Target, small ribosomal subunit protein uS11 from Saccharolobus solfataricus: MSSRREIRWGIAHIYASQNNTLLTISDLTGAEIISRASGGMVVKADREKSSPYAAMLAANKAASDALEKGIMALHIKVRAPGGYGSKTPGPGAQPAIRALARAGFIIGRIEDVTPIPHDTIRRPGGRRGRRV

Starting minibinder, 94 residues: SVEELYRGFGDLDPEDAKSFLRDIRSDLEYYERRGKEEAAYFYRLFFLTVLALIKGADKDPVLRKILREFDENPNVSIKELKEGIDRVIERLSQ

Folding the sequences together gives this model.
Amino acid sequence: MSSRREIRWGIAHIYASQNNTLLTISDLTGAEIISRASGGMVVKADREKSSPYAAMLAANKAASDALEKGIMALHIKVRAPGGYGSKTPGPGAQPAIRALARAGFIIGRIEDVTPIPHDTIRRPGGRRGRRV
Amino acid sequence: SVEELYRGFGDLDPEDAKSFLRDIRSDLEYYERRGKEEAAYFYRLFFLTVLALIKGADKDPVLRKILREFDENPNVSIKELKEGIDRVIERLSQ
């Protein structure tokens, strides 16, 4: 068990909207941020902030920081804006994932964790949840 | 540490930051209704990421204080996260 320290895992959290891509690399508990980046850090044009290129550059920056701090392997969690918004990750999601893989990390699970409405907890109030 | 979160530069435009924060807040409302308090731990990470990347936030003592509060509390509640988000949106609207 203790001899496994040479493979240190983290979690890459990718929040990909149509306007920008956020990337956070955390420890396995999610409590500590190891590195972070966004497309806005690397490009100025609004249209370009969500571009595949901006996402790739952001991921390279976050990857470099995480590698420097000893992370060697990543699970990846991808999230689009949730609630009633689009459930499709924005155009930066795939380039960010590819950039992380090309940066030399061992890639573990890749999961889409976008919240999907699941209405099992709430009981409707009187009339149709109060007339609706 | 807080200084490590600001490493690099923040260039997220305040309007983009508010848009992200509203999306995060909407997701938190969804989870709060479902009683899924554990969602707060990863939404805290997105909140911290947005805070650290806002243009000029490293020089704004109000935003720095908020970032420190949430960086130091990994077990924050959804209610506390929503309140923190509202504080940042209000600050960015000044």

The site on the target centers on strands carrying H13, Y15, L22, T24, R36, K77 and R79. Around them lie helix residues M41 and K69 and loops that include T29 to I33, K49 and V113 to H118. All structures and outcomes here are model predictions, untested by experiment. The starting binder has no reliable pose on the target. Each design is made from the incumbent, the best sequence so far.

Design 1 is Y41R, in the binder's third helix. Without a dependable starting pose, the tyrosine has no assignable contacts. Predicted verdict: stabilizing for binding. The complex now has a defined pose, with R41 just grazing the target's T29 and G30, a contact too light to explain the gain. Y41R carries forward.

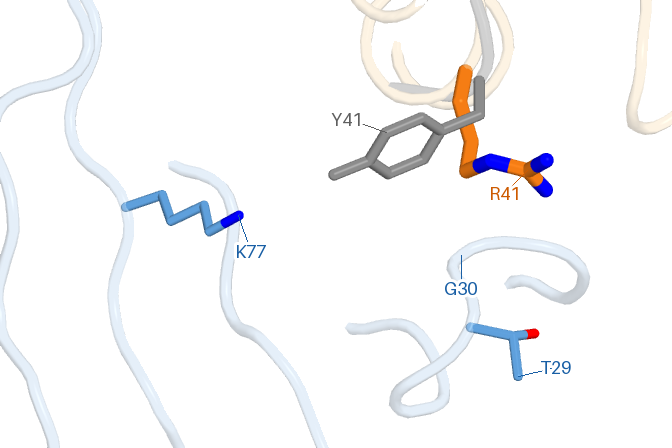
Y41R near target T29, G30 and K77, with the old side chain gray, the new one orange and target residues blue. Throughout, dashed lines are the polar contacts of just the one model drawn; some don't hold up in repeat predictions, and the text doesn't count them.

Design 2 pairs D16E in helix 2 with R41K. D16 forms a salt bridge with target K49 while lying near the like-charged target D46, and R41 skims target T29 and G30. In silico, affinity declines relative to the incumbent. The binder can no longer be placed with confidence. Both swaps preserve charge, so side-chain reach or shape may matter, but their effects cannot be separated here. Neither is kept.

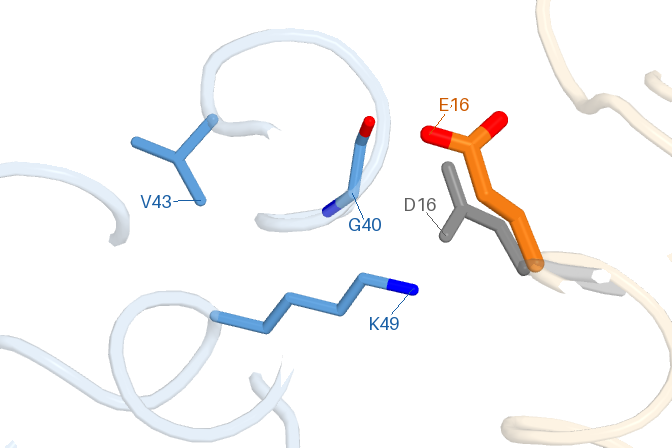
D16E with target G40, V43 and K49, the old binder overlaid on the variant's pose.

Design 3 is I24F in helix 2, where the isoleucine only brushes target Y15. The way I read the prediction, this is a gain for binding. F24 rests against Y15, and the larger ring plausibly fills space that isoleucine leaves open. Elsewhere, binder F9 picks up target M41 and K61, and binder V50 meets target L22. I24F joins the incumbent.

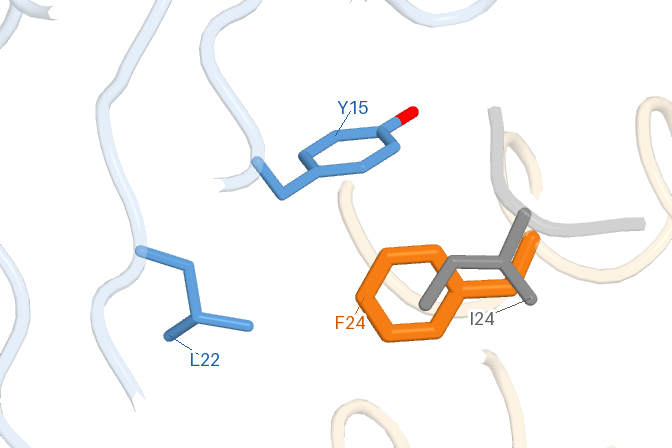
I24F beside target Y15 and L22.

Design 4 is T49I in helix 3. The threonine sits against target L22 and R36 and hydrogen-bonds to target T24. Versus the incumbent, the variant is predicted to be a far weaker binder. No trustworthy pose remains. Isoleucine keeps threonine's branching but is larger and lacks the hydroxyl, so the lost hydrogen bond, crowding or both are likely causes. T49 stays.

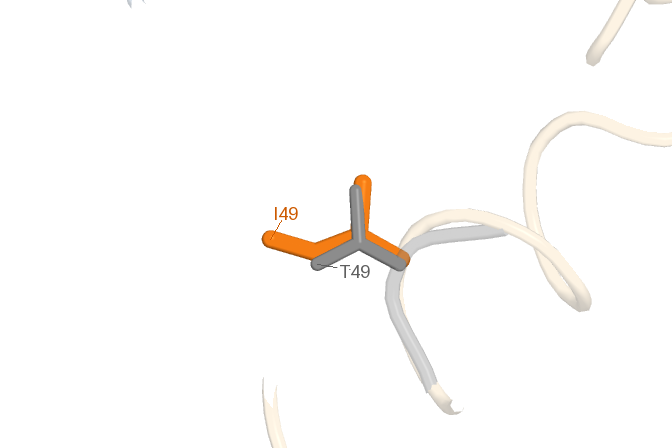
T49I, the old binder overlaid on the variant's pose, with no target residue near enough to draw.

Design 5 combines K36F and T49W. Binder K36 is a loop residue with no persistent target contact, while T49 engages target L22, T24 and R36. Computed verdict: strongly destabilizing for binding. Again the pose is unresolved. K36F may contribute, but the result echoes T49I and suggests that position 49 needs a small polar side chain. Both swaps are dropped.

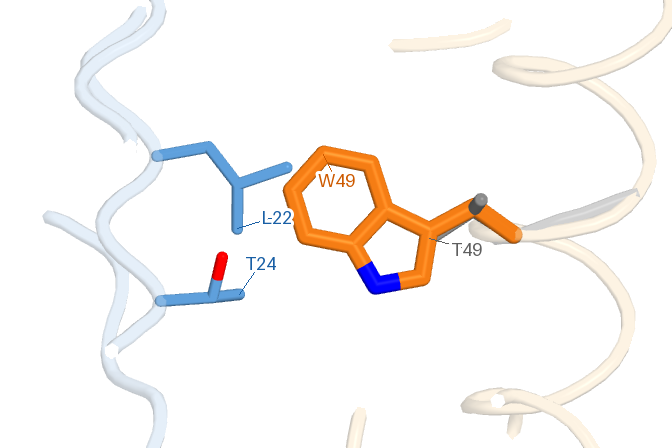
T49W with target L22 and T24, the old binder superimposed on the variant's pose.

Design 6 is F46L in helix 3, replacing a ring that lies against target H13, Y15 and L22. Modelled affinity falls below the incumbent's. L46 retains Y15 and L22 but loses H13, and the pose shifts. Binder E4 gains a salt bridge to target K69, while binder F20 leaves target L22. In this background, the ring may help seat the binder on the strands. The swap is set aside.

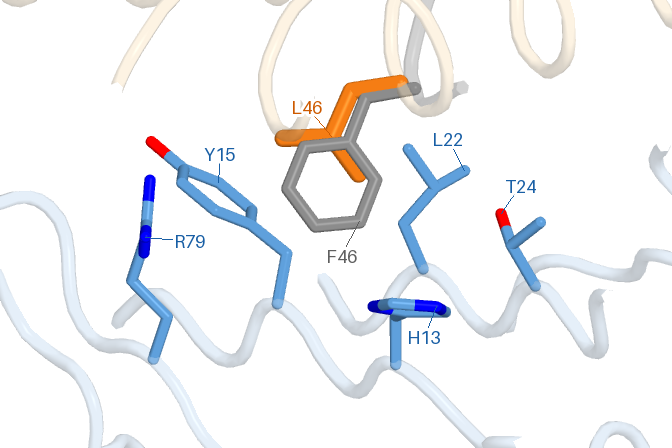
F46L among target H13, Y15, L22, T24 and R79.

Design 7 is Y30F in helix 2, where the tyrosine contacts target G83, Y84 and P117. As I see it, the prediction is a loss for binding. F30 lies along target P115, I116 and P117 in a shifted pose. The salt bridge to target K49 passes from binder D16 to D13, and binder L5 loses target I33. Since only a hydroxyl is removed, that polar tip probably helps position the ring against this loop. Y30 stays.

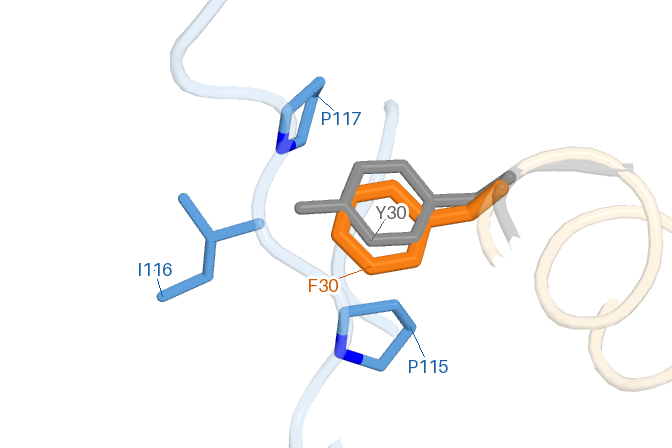
Y30F with target P115, I116 and P117, the old binder overlaid on the variant's pose.

Design 8 is S26G, at a helix 2 position with no lasting target contact. Versus the incumbent, the variant is expected to bind about equally well. G26 has no steady partner either. New contacts appear elsewhere, including binder Y31 against target P117, without a net benefit. This side chain seems to matter little to the interface, and the incumbent stands.

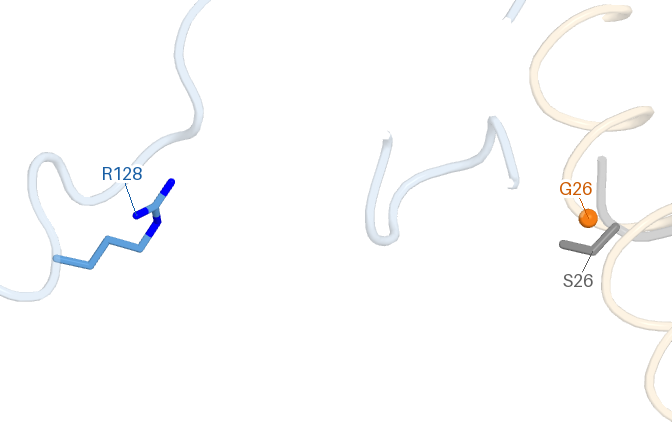
S26G with target R128.

Design 9 makes three swaps: F20S and R34I in helix 2, and F42W in helix 3. On the target, the F20 ring covers Y15, N20 and L22, R34 leans on P117, and F42 meets H13 and R79. Predicted verdict: stabilizing for binding. S20 only grazes N20, I34 has no steady partner, and W42 keeps H13 and R79. Target L22 gains binder F24 but loses binder F46 and T49. These thinner contacts do not explain the improvement, and no single swap can take credit. All three carry forward.

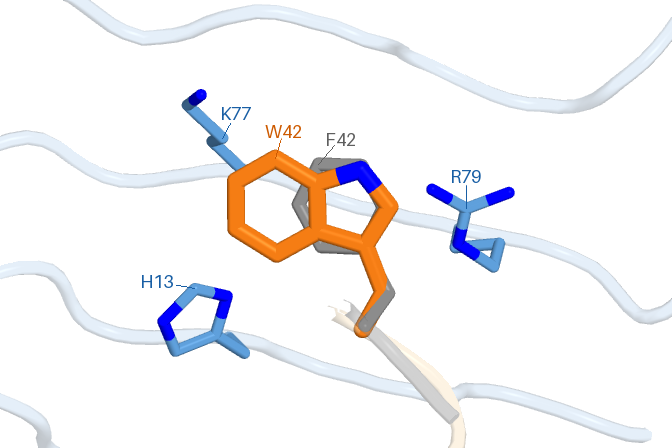
F42W beside target H13, K77 and R79.

Design 10 combines S20F and W42D. S20 makes only glancing contact with target N20, and W42 rests on target H13 and R79. In silico, affinity improves greatly over the incumbent. The restored F20 again covers target Y15, N20 and L22, while D42 forms salt bridges with target K77 and R79. Binder D27 also gains a hydrogen bond to the backbone of target G82. A ring over a largely hydrophobic patch and a carboxylate beside basic residues both make chemical sense, though their shares are unknown. Both are kept.

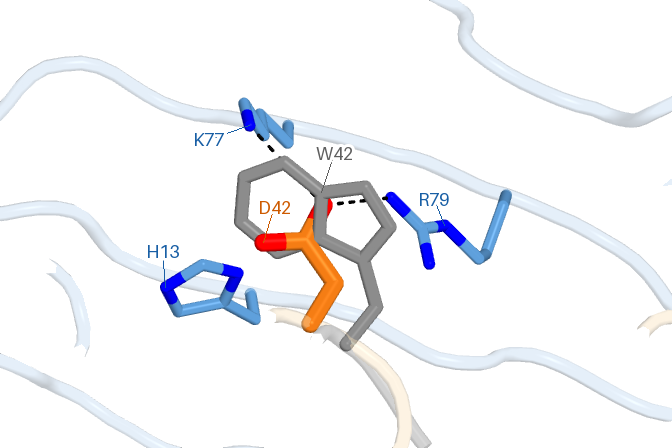
W42D beside target H13, K77 and R79.

Design 11 brings together F20Y, D23F in helix 2, and F46V. F20 contacts target Y15, N20 and L22; D23 contacts target Y15 and P81; and F46 contacts target H13, Y15, L22 and R79. I read the computed result as a loss for binding. Y20 keeps its neighbors and adds a hydrogen bond to the N20 backbone, and F23 keeps the aspartate's partners. V46 only skims target H13, L22, T24 and R79, and binder E4 loses its salt bridge to target K69. Looser packing at position 46 is one possible cause, but none of the swaps is isolated. All are dropped.

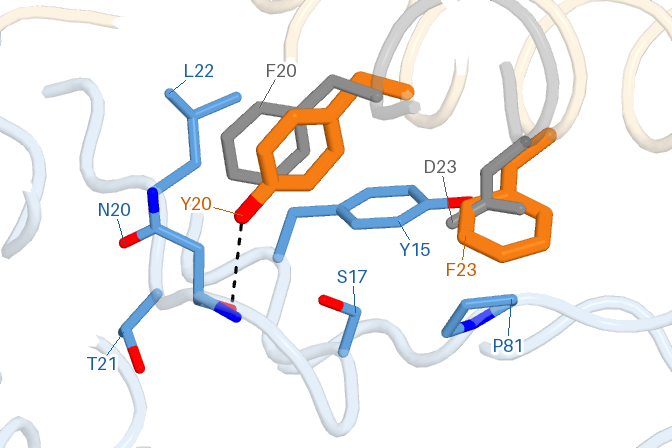
F20Y and D23F with target Y15, S17, N20, T21, L22 and P81.

Design 12 is R41K alone. In the incumbent, R41 hydrogen-bonds to the backbone of target T29. Versus that design, the variant is predicted to be about as good a binder. K41 preserves the bond and also lies against target G30, so either long, basic side chain seems to serve. This points toward D16E as the liability in design 2, although the background differs. R41 stays.

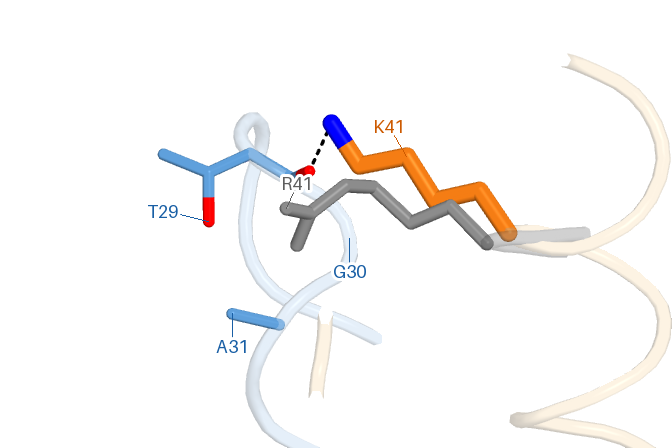
R41K near target T29, G30 and A31.

Design 13 is F46L in the current background, where the ring touches target H13, Y15, L22 and R79. Modelled verdict: slightly stabilizing for binding. L46 retains only Y15, while binder D42 gains contact with H13. The same swap ranks worse in design 6, where the binder has R34 and F42 instead of I34 and D42. Perhaps the D42 salt bridges now hold helix 3 well enough to make the large ring unnecessary. F46L carries forward.

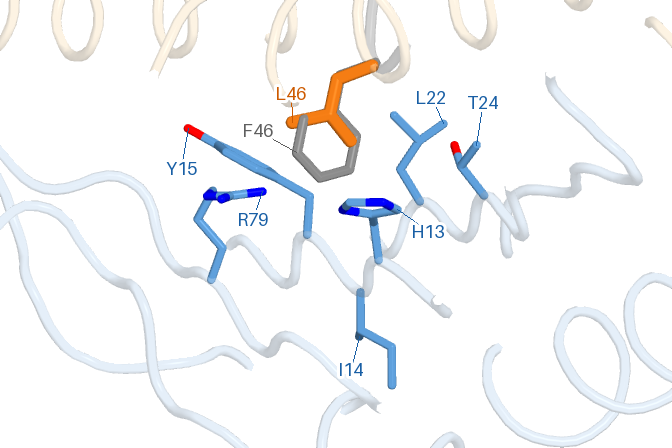
F46L among target H13, I14, Y15, L22, T24 and R79.

Design 14 pairs F9G, in the loop after helix 1, with I34R. F9 rests on target M41, and I34 lightly brushes target I121. In silico, affinity improves slightly over the incumbent. G9 makes a backbone hydrogen bond to target R36, and the restored R34 has no stable contact. Glycine may let the loop bend toward R36, and arginine may suit an exposed position better than isoleucine, but the effects are not separable. Both are kept.

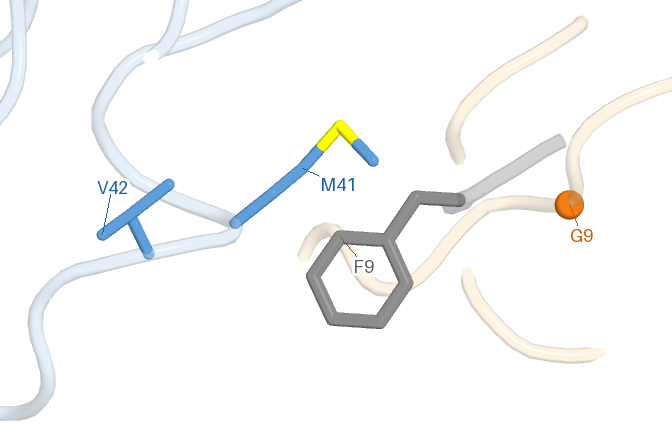
F9G near target M41 and V42.

Design 15 is F20Y alone, changing the ring that covers target Y15, N20 and L22. My reading is that this is a predicted loss for binding. Y20 contacts target Y15, S17 and L22 and hydrogen-bonds to S17. Binder D11 gains hydrogen bonds too, but binder G9 loses its bond to target R36, and binder D13 and D16 lose their salt bridges to target K49. Accommodating the hydroxyl probably costs more nearby than it returns, which also fits design 11. F20 stays.

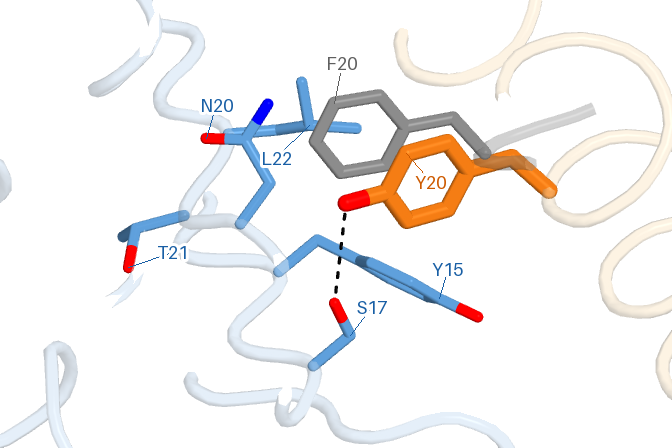
F20Y with target Y15, S17, N20, T21 and L22.

The best overall is design 14: SVEELYRGGGDLDPEDAKSFLRDFRSDLEYYERRGKEEAARDYRLLFLTVLALIKGADKDPVLRKILREFDENPNVSIKELKEGIDRVIERLSQ

It differs from the start by F9G, I24F, Y41R, F42D and F46L. It is predicted to bind far better, with a confidently modelled interface.

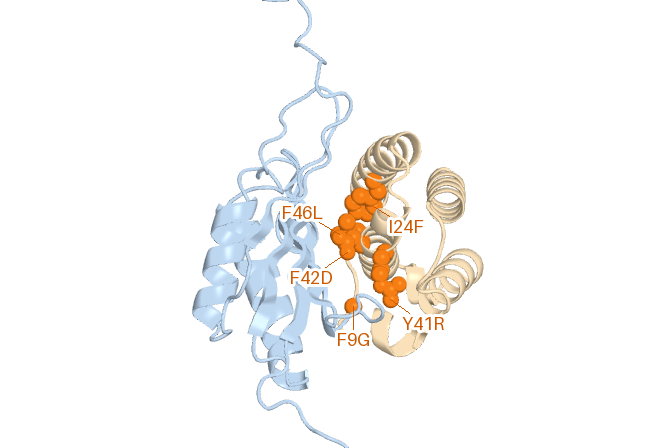
The final complex, target pale blue and binder pale orange, with side chains that differ from the start as orange spheres.

The predictions favor a hydrophobic center over the target's Y15 and L22, supplied by binder F20 and F24 with support from L46 and V50. Beside it, they favor a small hydroxyl-bearing residue, binder T49, bonded to target T24. Binder position 30 does better as tyrosine, which in the final model follows target P115 to P117 and hydrogen-bonds to the I116 backbone.

Around that center, the best models answer the target's positive charges with acids: binder D42 meets target K77 and R79, binder D13 and D16 meet target K49, and binder E4 and D11 reach target K69 and K44, respectively. Binder position 41 accepts arginine or lysine against the backbone of target T29, and the backbone of binder residues 5, 7 and 9 holds target R36.

The predictions argue against larger hydrophobic residues at binder position 49, adding a hydroxyl to F20 or removing one from Y30. They favor leucine at position 46 only slightly, and only in the background containing D42, so that choice is best weighed together with its neighbors.